Substitutions in a minibinder against a Mangrovimonas monooxygenase family protein

The target was an antibiotic biosynthesis monooxygenase family protein from Mangrovimonas, possibly one domain of it: MFAVIYSFKVKPGLESTFERAWNEVTRLIKMHEGGLGAVLHKKCQQHYIAYMQWPDEDTWQLAGKNLPLTSNKIRKFMKDSCNSIETLFKLEVLDGVQDSVIQQH

The starting design was an 82-residue minibinder: QELIENFKGGTVEIYPQEDENSPYVAVAIYDEDGNLKGLLFLRKKDAKKAVKEAKKKGMTVKEFAKVLDKLEKEREKRERAQ

Co-folded model of the target and the binder:
């Protein structure tokens, strides 16, 4: 299993636009491109970190080639809401960690 | 299937969802310089009706963006209550 961590630096005033676009892009990736899901994190105002899982790196690299035309437009909207989008890490996912005792509070 | 509408101060673009059975559309708002100012998801009928009324009234893109944002918040409230 493969994971990617992204950094999104968002244009001032477009934070809600970015979140909406990111959610739709992520839904389409799960539906059509083999993505296994993602979590979006707000690091600070205008700065978001996303963690996304894939079956393997090849599936991730091929992503976007088979999306419908409207999905390409949603990706464009997400890019247009950002000053930058960076791939921070490409990761091999190892065996799962037991759910944290901290989450039981 | 996309719809592009010219407004005072910019443009509004309406795009169908990938699922043809979806009742929603993406509504993108651009200023006169072509900069994206907003993106909203609305029911197809609500978006089309709102565009017609706004064009009839001669709204600016800024005024229309406020109308769309209000409609989206009302939709979200209604759907969460169901």
């Amino acid at each position: 299993m493969f994971a990617v961590i992204y950094s999104f630096k968002v244009k001032p005033g477009l934070e809600s636009t970015f979140e909406r676009a990111w959610n739709e892009v992520t839904r389409l990736i799960k539906m059509h491109e083999g993505g296994l899901g993602a979590v979006l994190h707000k690091k600070c105002q205008q700065h978001y970190i996303a963690y996304m899982q894939w079956p393997d790196e090849d599936t991730w690299q091929l992503a976007g080639k088979n999306l419908p035309l409207t999905s390409n437009k949603i990706r464009k909207f997400m890019k247009d809401s950002c000053n930058s989008i960076e791939t921070l890490f490409k990761l091999e996912v190892l065996d799962g960690v037991q759910d944290s005792v901290i989450q039981q509070h | 299937q996309e719809l592009i509408e010219n407004f005072k101060g910019g443009t509004v673009e309406i795009y169908p969802q990938e699922d043809e059975n979806s009742p929603y559309v993406a509504v993108a708002i651009y200023d006169e310089d072509g900069n994206l100012k907003g993106l909203l998801f609305l029911r197809k009928k609500d978006a089309k009706k709102a565009v017609k009324e706004a064009k009839k009234k001669g709204m600016t893109v800024k005024e229309f963006a406020k109308v769309l944002d209000k409609l989206e918040k009302e939709r979200e409230k209604r759907e969460r209550a169901q």

The site was mostly helical, with one stretch running from target T17 to H32 and another from T70 to S81. It combined nonpolar residues (A21, L28, I74, F77) with charged ones (R20, E24, R27, K73, D80). All structures and binding changes were computed, not measured, with outcomes reflecting how a structure prediction model rated each interface. Each variant was built on and compared with the working design, the best so far. Substituted positions are always the binder's.

1. The first variant changed E to D at position 18 and E to Q at 72. Loop residue E18 had touched target L28, H32, P68 and T70, and helical E72 had formed a salt bridge with target R20. The pair was predicted to be neutral and was not kept. The shorter D18 contacted only T70, while binder E76 took over the bridge to R20, possibly compensating for the lost charge.

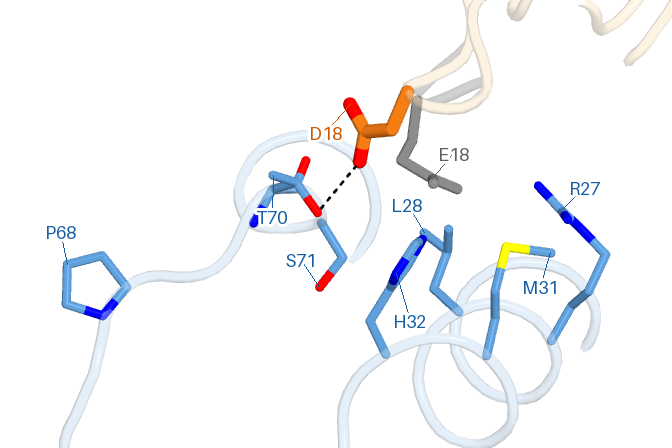
E to D at position 18 near target L28, H32 and T70, with the old side chain gray, the new one orange and target residues blue. Throughout, dashed lines are the polar contacts of just the one model drawn; some don't hold up in repeat predictions, and the text doesn't count them.

2. Y to F at position 15 was combined with Q to M at 17. Y15, on a strand, had rested against target K73 and F77, and Q17 had hydrogen-bonded to target E24. These substitutions were expected to enhance affinity and entered the working design. F15 additionally reached target I74, M17 lay against E24, and binder E13 gained a salt bridge with K73. Without its hydroxyl, the ring may have suited this nonpolar patch better.

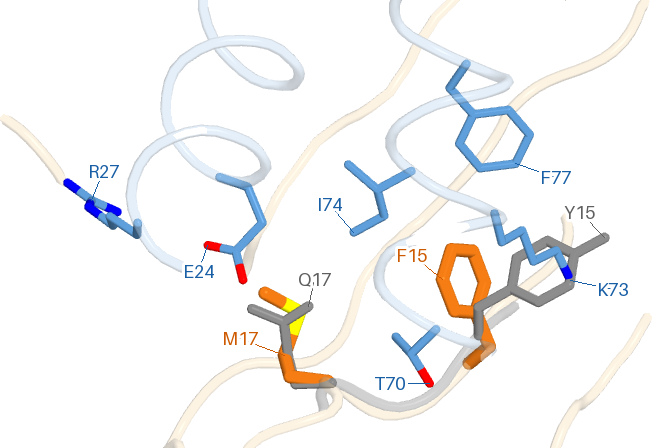
Y to F at 15 and Q to M at 17, with target E24, K73, I74 and F77.

3. This variant changed E to I at position 2, L to F at 36, L to W at 39 and E to K at 72. The glutamates had paired with target K73 and R20, respectively. Both leucines had touched target F77, and L39 also contacted T17 and A21. The set was predicted to weaken binding and was dropped. No reliable complex emerged, so crowding near F77 and the loss of two favorable charges remained only possible causes.

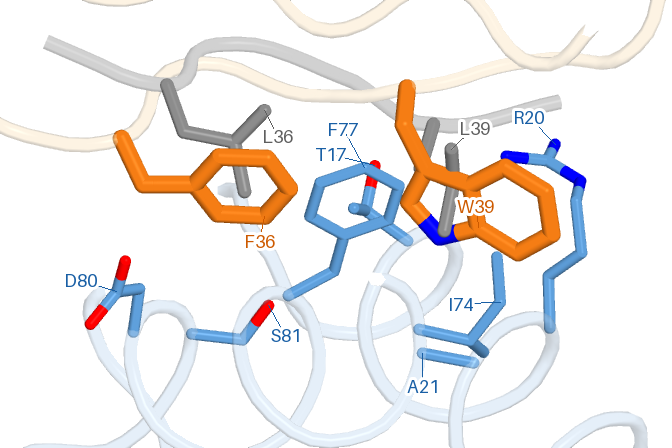
L to F at 36 and L to W at 39, with target A21 and F77.

4. K to A at position 37 accompanied L to E at 39. K37 had grazed target L14 and T17, while the side chain of strand residue L39 lay against target A21 and F77. The variant was predicted to be severely damaging and was discarded. Its placement was uncertain, but a carboxylate would probably be costly to bury between those nonpolar residues.

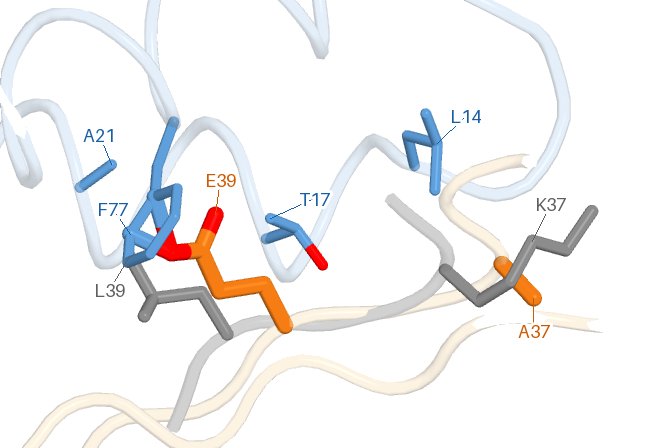
K to A at 37 and L to E at 39, with target L14, T17, A21 and F77.

5. Next came E to D at position 18, which had touched target L28 and T70, and L to M at 39, beside target A21 and F77. Predicted to be beneficial, both were retained. D18 hydrogen-bonded to target H32, and M39 added packing and a backbone hydrogen bond with R20. Binder Y30 also formed hydrogen bonds with target K76 and D80. Flexible methionine may have fitted well, although the aspartate could also have contributed.

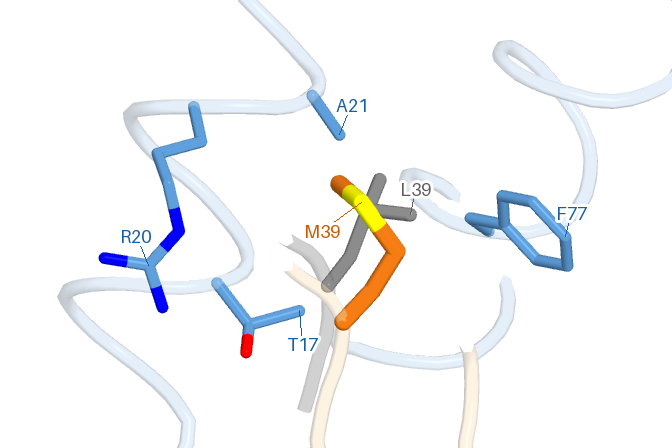
L to M at 39, with target T17, R20, A21 and F77.

6. Two reversions followed, F to Y at position 15 and M to L at 39. F15 had contacted target L69, T70 and K73, and M39 had contacted T17, R20, A21 and F77. Together they were expected to hurt considerably, and neither was kept. Y15 touched only K73, L39 lost its hydrogen bond to T17, and binder E2 lost its bridge to K73. The restored hydroxyl may have disturbed packing, but its effect was not isolated.

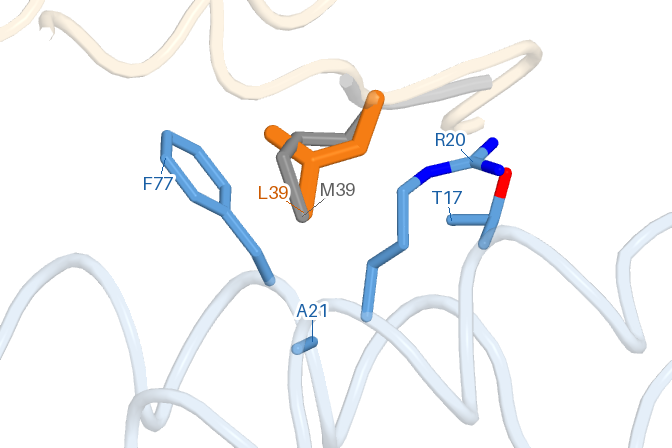
M to L at 39, with target T17, R20, A21 and F77.

7. The substitutions were E to Y at position 13, F to L at 15 and D to L at 18. E13 had paired with target K73, F15 had lain against L69, T70 and K73, and D18 had hydrogen-bonded to H32. The combination was predicted to be tolerated, without gain, and the working design stood. Y13 made no lasting contact, but L15 met target K73 and F77, and L18 met L28, H32 and P68. Nonpolar packing perhaps offset the lost polar interactions.

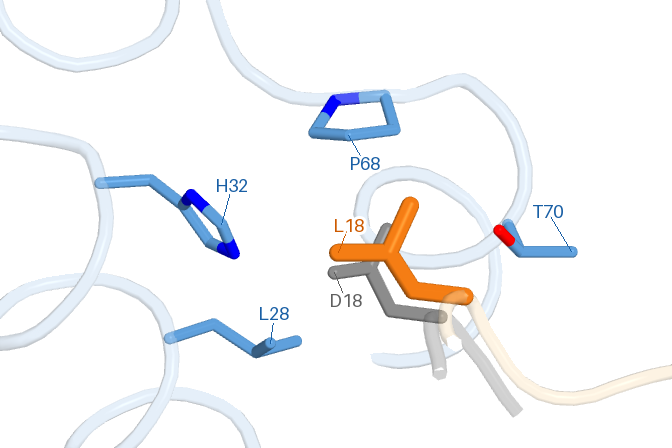
D to L at 18, with target L28, H32, P68 and T70.

8. L to I at position 36 was tested with D to E at 69 and E to Q at 72. Loop residue L36 had covered target F77, D80 and S81, D69 had no stable contact, and E72 only brushed target R20. The variant was expected to reduce affinity and was set aside. E69 bridged to R20 and Q72 lay against it, but I36 touched only F77, and binder Y30 lost both hydrogen bonds. Reduced contact around target D80 may have outweighed the gains.

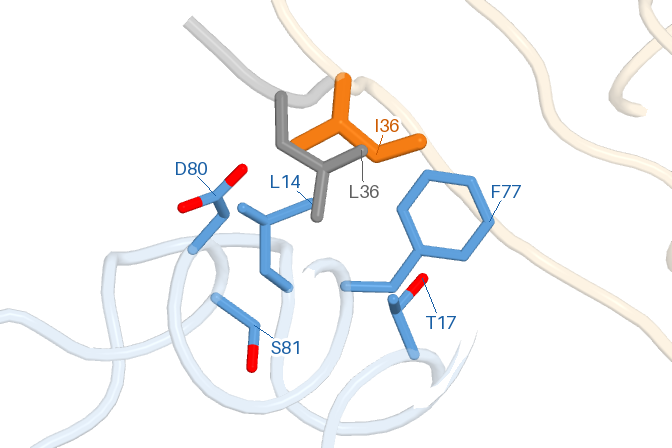
L to I at 36, with target F77, D80 and S81.

9. L to I at position 36 and D to E at 69 were then tested without the change at 72, again replacing the leucine on target F77, D80 and S81 and an unengaged aspartate. This pair was also predicted to be deleterious and was not adopted. I36 again reached only F77, E69 found no partner, and binder D18 lost contact with target L28 and H32. The previous decline therefore did not seem to require Q72.

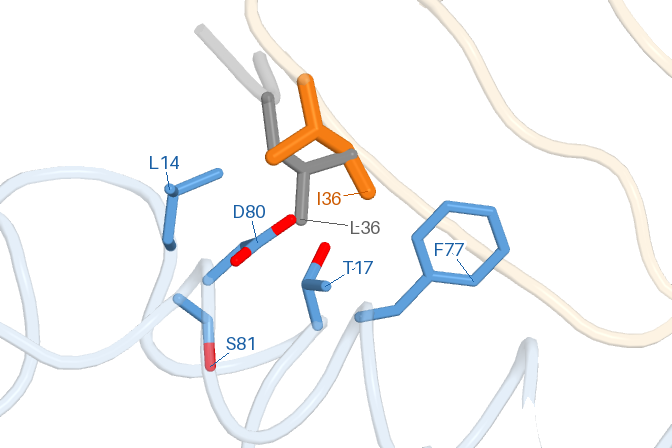
L to I at 36, with target L14, F77, D80 and S81.

10. This variant changed E to N at position 13, L to H at 36, L to F at 40 and F to G at 41. E13 had paired with target K73, L36 had covered F77, D80 and S81, L40 had touched R20, and F41 had spanned R20, E24 and I74. Binding was predicted to weaken sharply, and the variant was abandoned. The model could not place it with confidence. Glycine removed a ring linking both target stretches and may have destabilized the strand, though the other changes could have shared the blame.

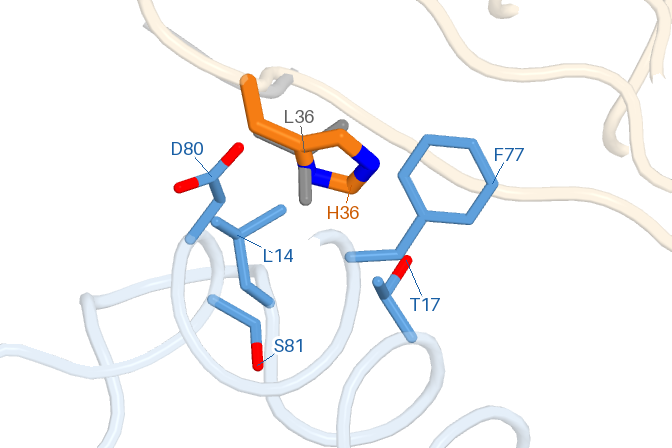
L to H at 36, laid onto the earlier design's pose, with target F77, D80 and S81.

11. F to D at position 15, L to Y at 36 and M to V at 39 altered the residues on target L69, T70 and K73, on F77, D80 and S81, and on R20, A21 and F77, respectively. The trio was predicted to be highly deleterious and was dropped. The binder shifted, with D15 bridging to K73, Y36 reaching target L14 and hydrogen-bonding to the F77 backbone, and V39 losing A21. The new polar bonds apparently could not replace the original nonpolar fit.

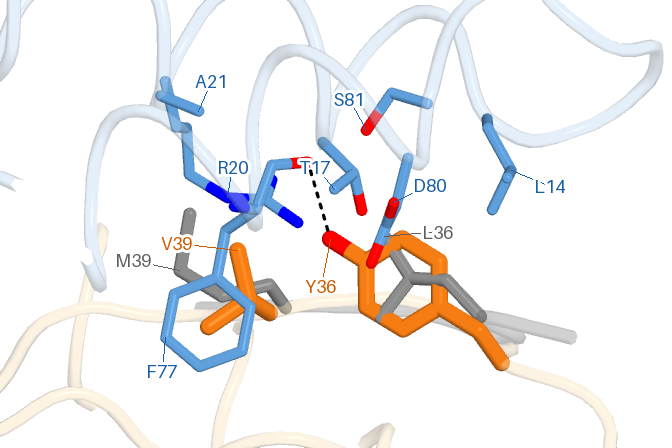
L to Y at 36 and M to V at 39, with target L14, A21 and F77.

12. Y to L at position 30 was combined with L to I at 36, M to L at 39 and E to Q at 72. The first three residues had all touched target F77, Y30 had also hydrogen-bonded to K76 and D80, and E72 had skimmed R20. The set was predicted to strengthen binding and was carried forward. L30 and I36 lay on F77, L39 on A21 and Q72 on R20, while binder F15 regained I74 and F77 and binder E76 bridged to R20. The other three substitutions had appeared in poorer variants, so the smaller L30 may have allowed a better joint fit.

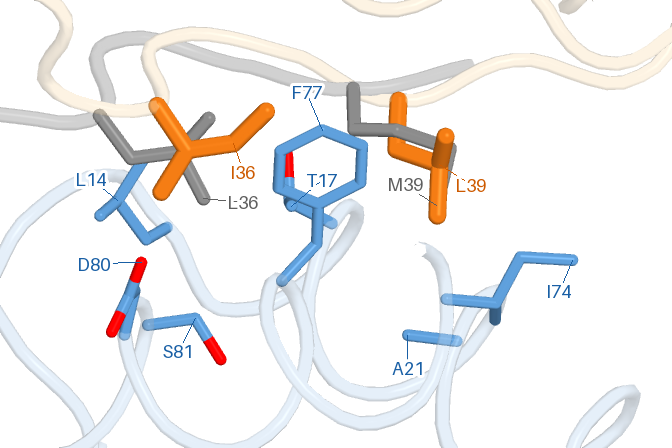
L to I at 36 and M to L at 39, with target A21, F77 and D80.

13. M to H at position 17, L to Q at 39 and Q to E at 72 replaced residues lying against target E24, A21 and R20, respectively. A large loss of affinity was predicted, and the working design was unchanged. No dependable binding mode was found. As with glutamate earlier, a polar side chain at 39 may have been a poor partner for A21.

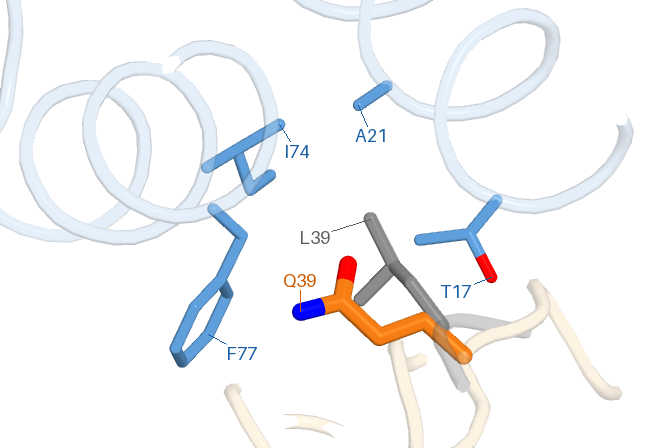
L to Q at 39, laid onto the earlier design's pose, with target T17, A21, I74 and F77.

14. This variant changed F to Y at position 15, M to A at 17, L to E at 30 and I to F at 36. M17 had touched target E24, and the other three had surrounded target F77. It was expected to hurt greatly and was discarded. Without a credible complex the cause was unclear, though added polarity and bulk around F77 were plausible contributors.

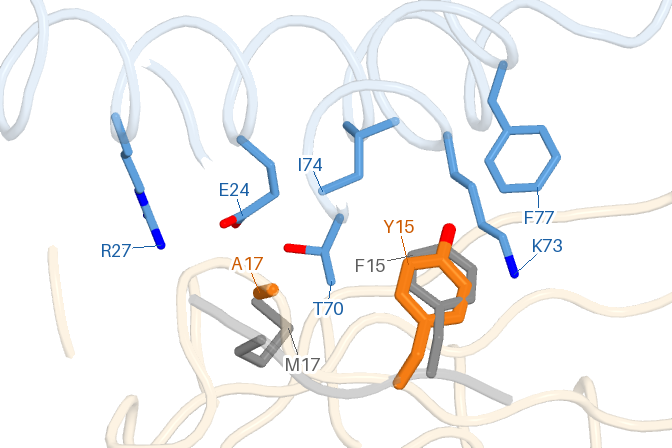
F to Y at 15 and M to A at 17, with target E24, K73, I74 and F77.

15. L to F at position 40 was joined by T to S at 60 and D to E at 69. L40 and D69 had only just reached target R20, and T60 had no persistent contact. The variant was predicted to be advantageous and became the working design. F40 lay against R20 and the longer E69 formed a salt bridge with it, while S60 stayed unengaged. An aromatic ring and a carboxylate both complement arginine, which probably explained the gain.

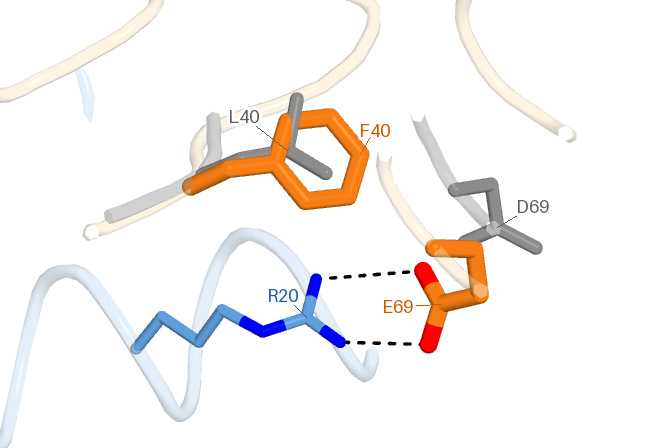
L to F at 40 and D to E at 69, with target R20.

16. E to I at position 2 and P to L at 16 replaced loop residues that had paired with target K73 and rested on T70, respectively. The pair was expected to reduce affinity and was not kept. I2 touched K73 without a complementary charge, and L16 made a backbone hydrogen bond with T70. Binder D18 lost its contacts with target R27 and L28, perhaps because removing proline loosened the loop.

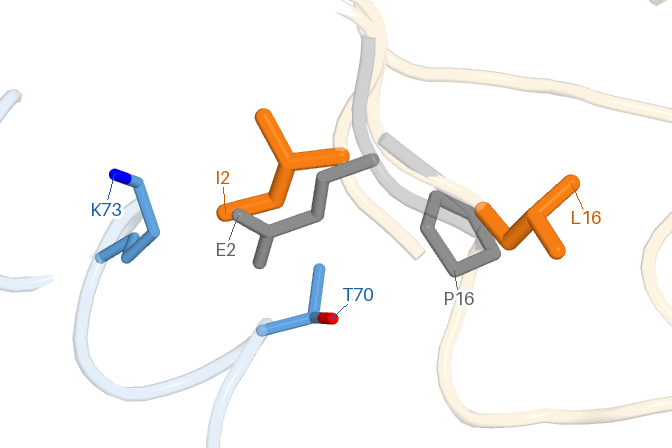
E to I at 2 and P to L at 16, with target T70 and K73.

17. The substitutions were M to Q at position 17, D to E at 18, G to M at 38 and F to L at 41. M17 and G38 had touched the target only lightly, D18 had engaged target R27, L28 and H32, and F41 had spanned R20, E24 and I74. The set was predicted to be very damaging and was dropped. Q17, E18 and M38 made only glancing contacts, and L41 retained E24 alone. The loss of anchoring at both 18 and 41 was a likely cause.

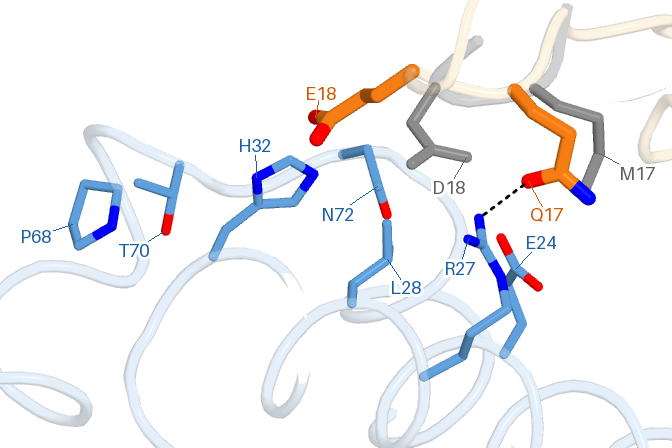
M to Q at 17 and D to E at 18, with target E24, R27, L28 and H32.

The best design was variant 15, which had a confidently modelled interface and was predicted to bind far better than the starting design: QELIENFKGGTVEIFPMDDENSPYVAVAILDEDGNIKGLFFLRKKDAKKAVKEAKKKGMSVKEFAKVLEKLQKEREKRERAQ

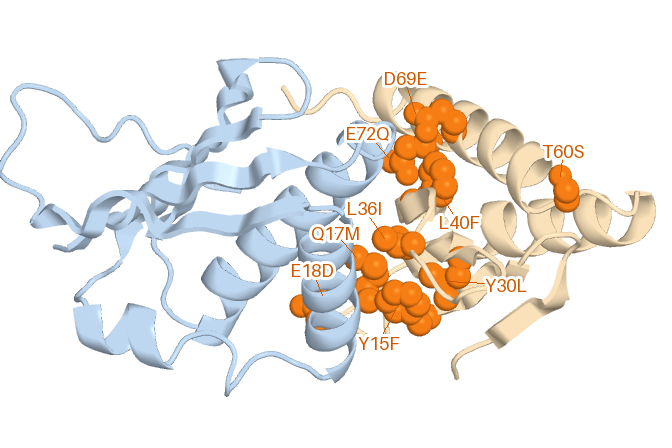
The final complex, with the target pale blue, the binder pale orange and side chains differing from the start as orange spheres.

The predictions favored a nonpolar core, although no substitution was tested alone. In the binder, this meant F15 against target T70, K73, I74 and F77, compact A28, L30 and I36 around F77, leucine or methionine at 39 over A21, and F41 spanning R20, E24 and I74. At the rim they favored binder F40, E69 and Q72 around target R20, acidic E2 and E13 near K73, and P16 on T70. Binder D18 reached target R27, L28 and H32, though leucine there was tolerated in one combination. The predictions argued against polar residues at 15 or 39, a charge at 30, rings at 36, tryptophan or valine at 39, and smaller side chains at 41. Isoleucine at 36 and glutamate at 69 were favored only in some combinations, so both are best judged together with their neighbors.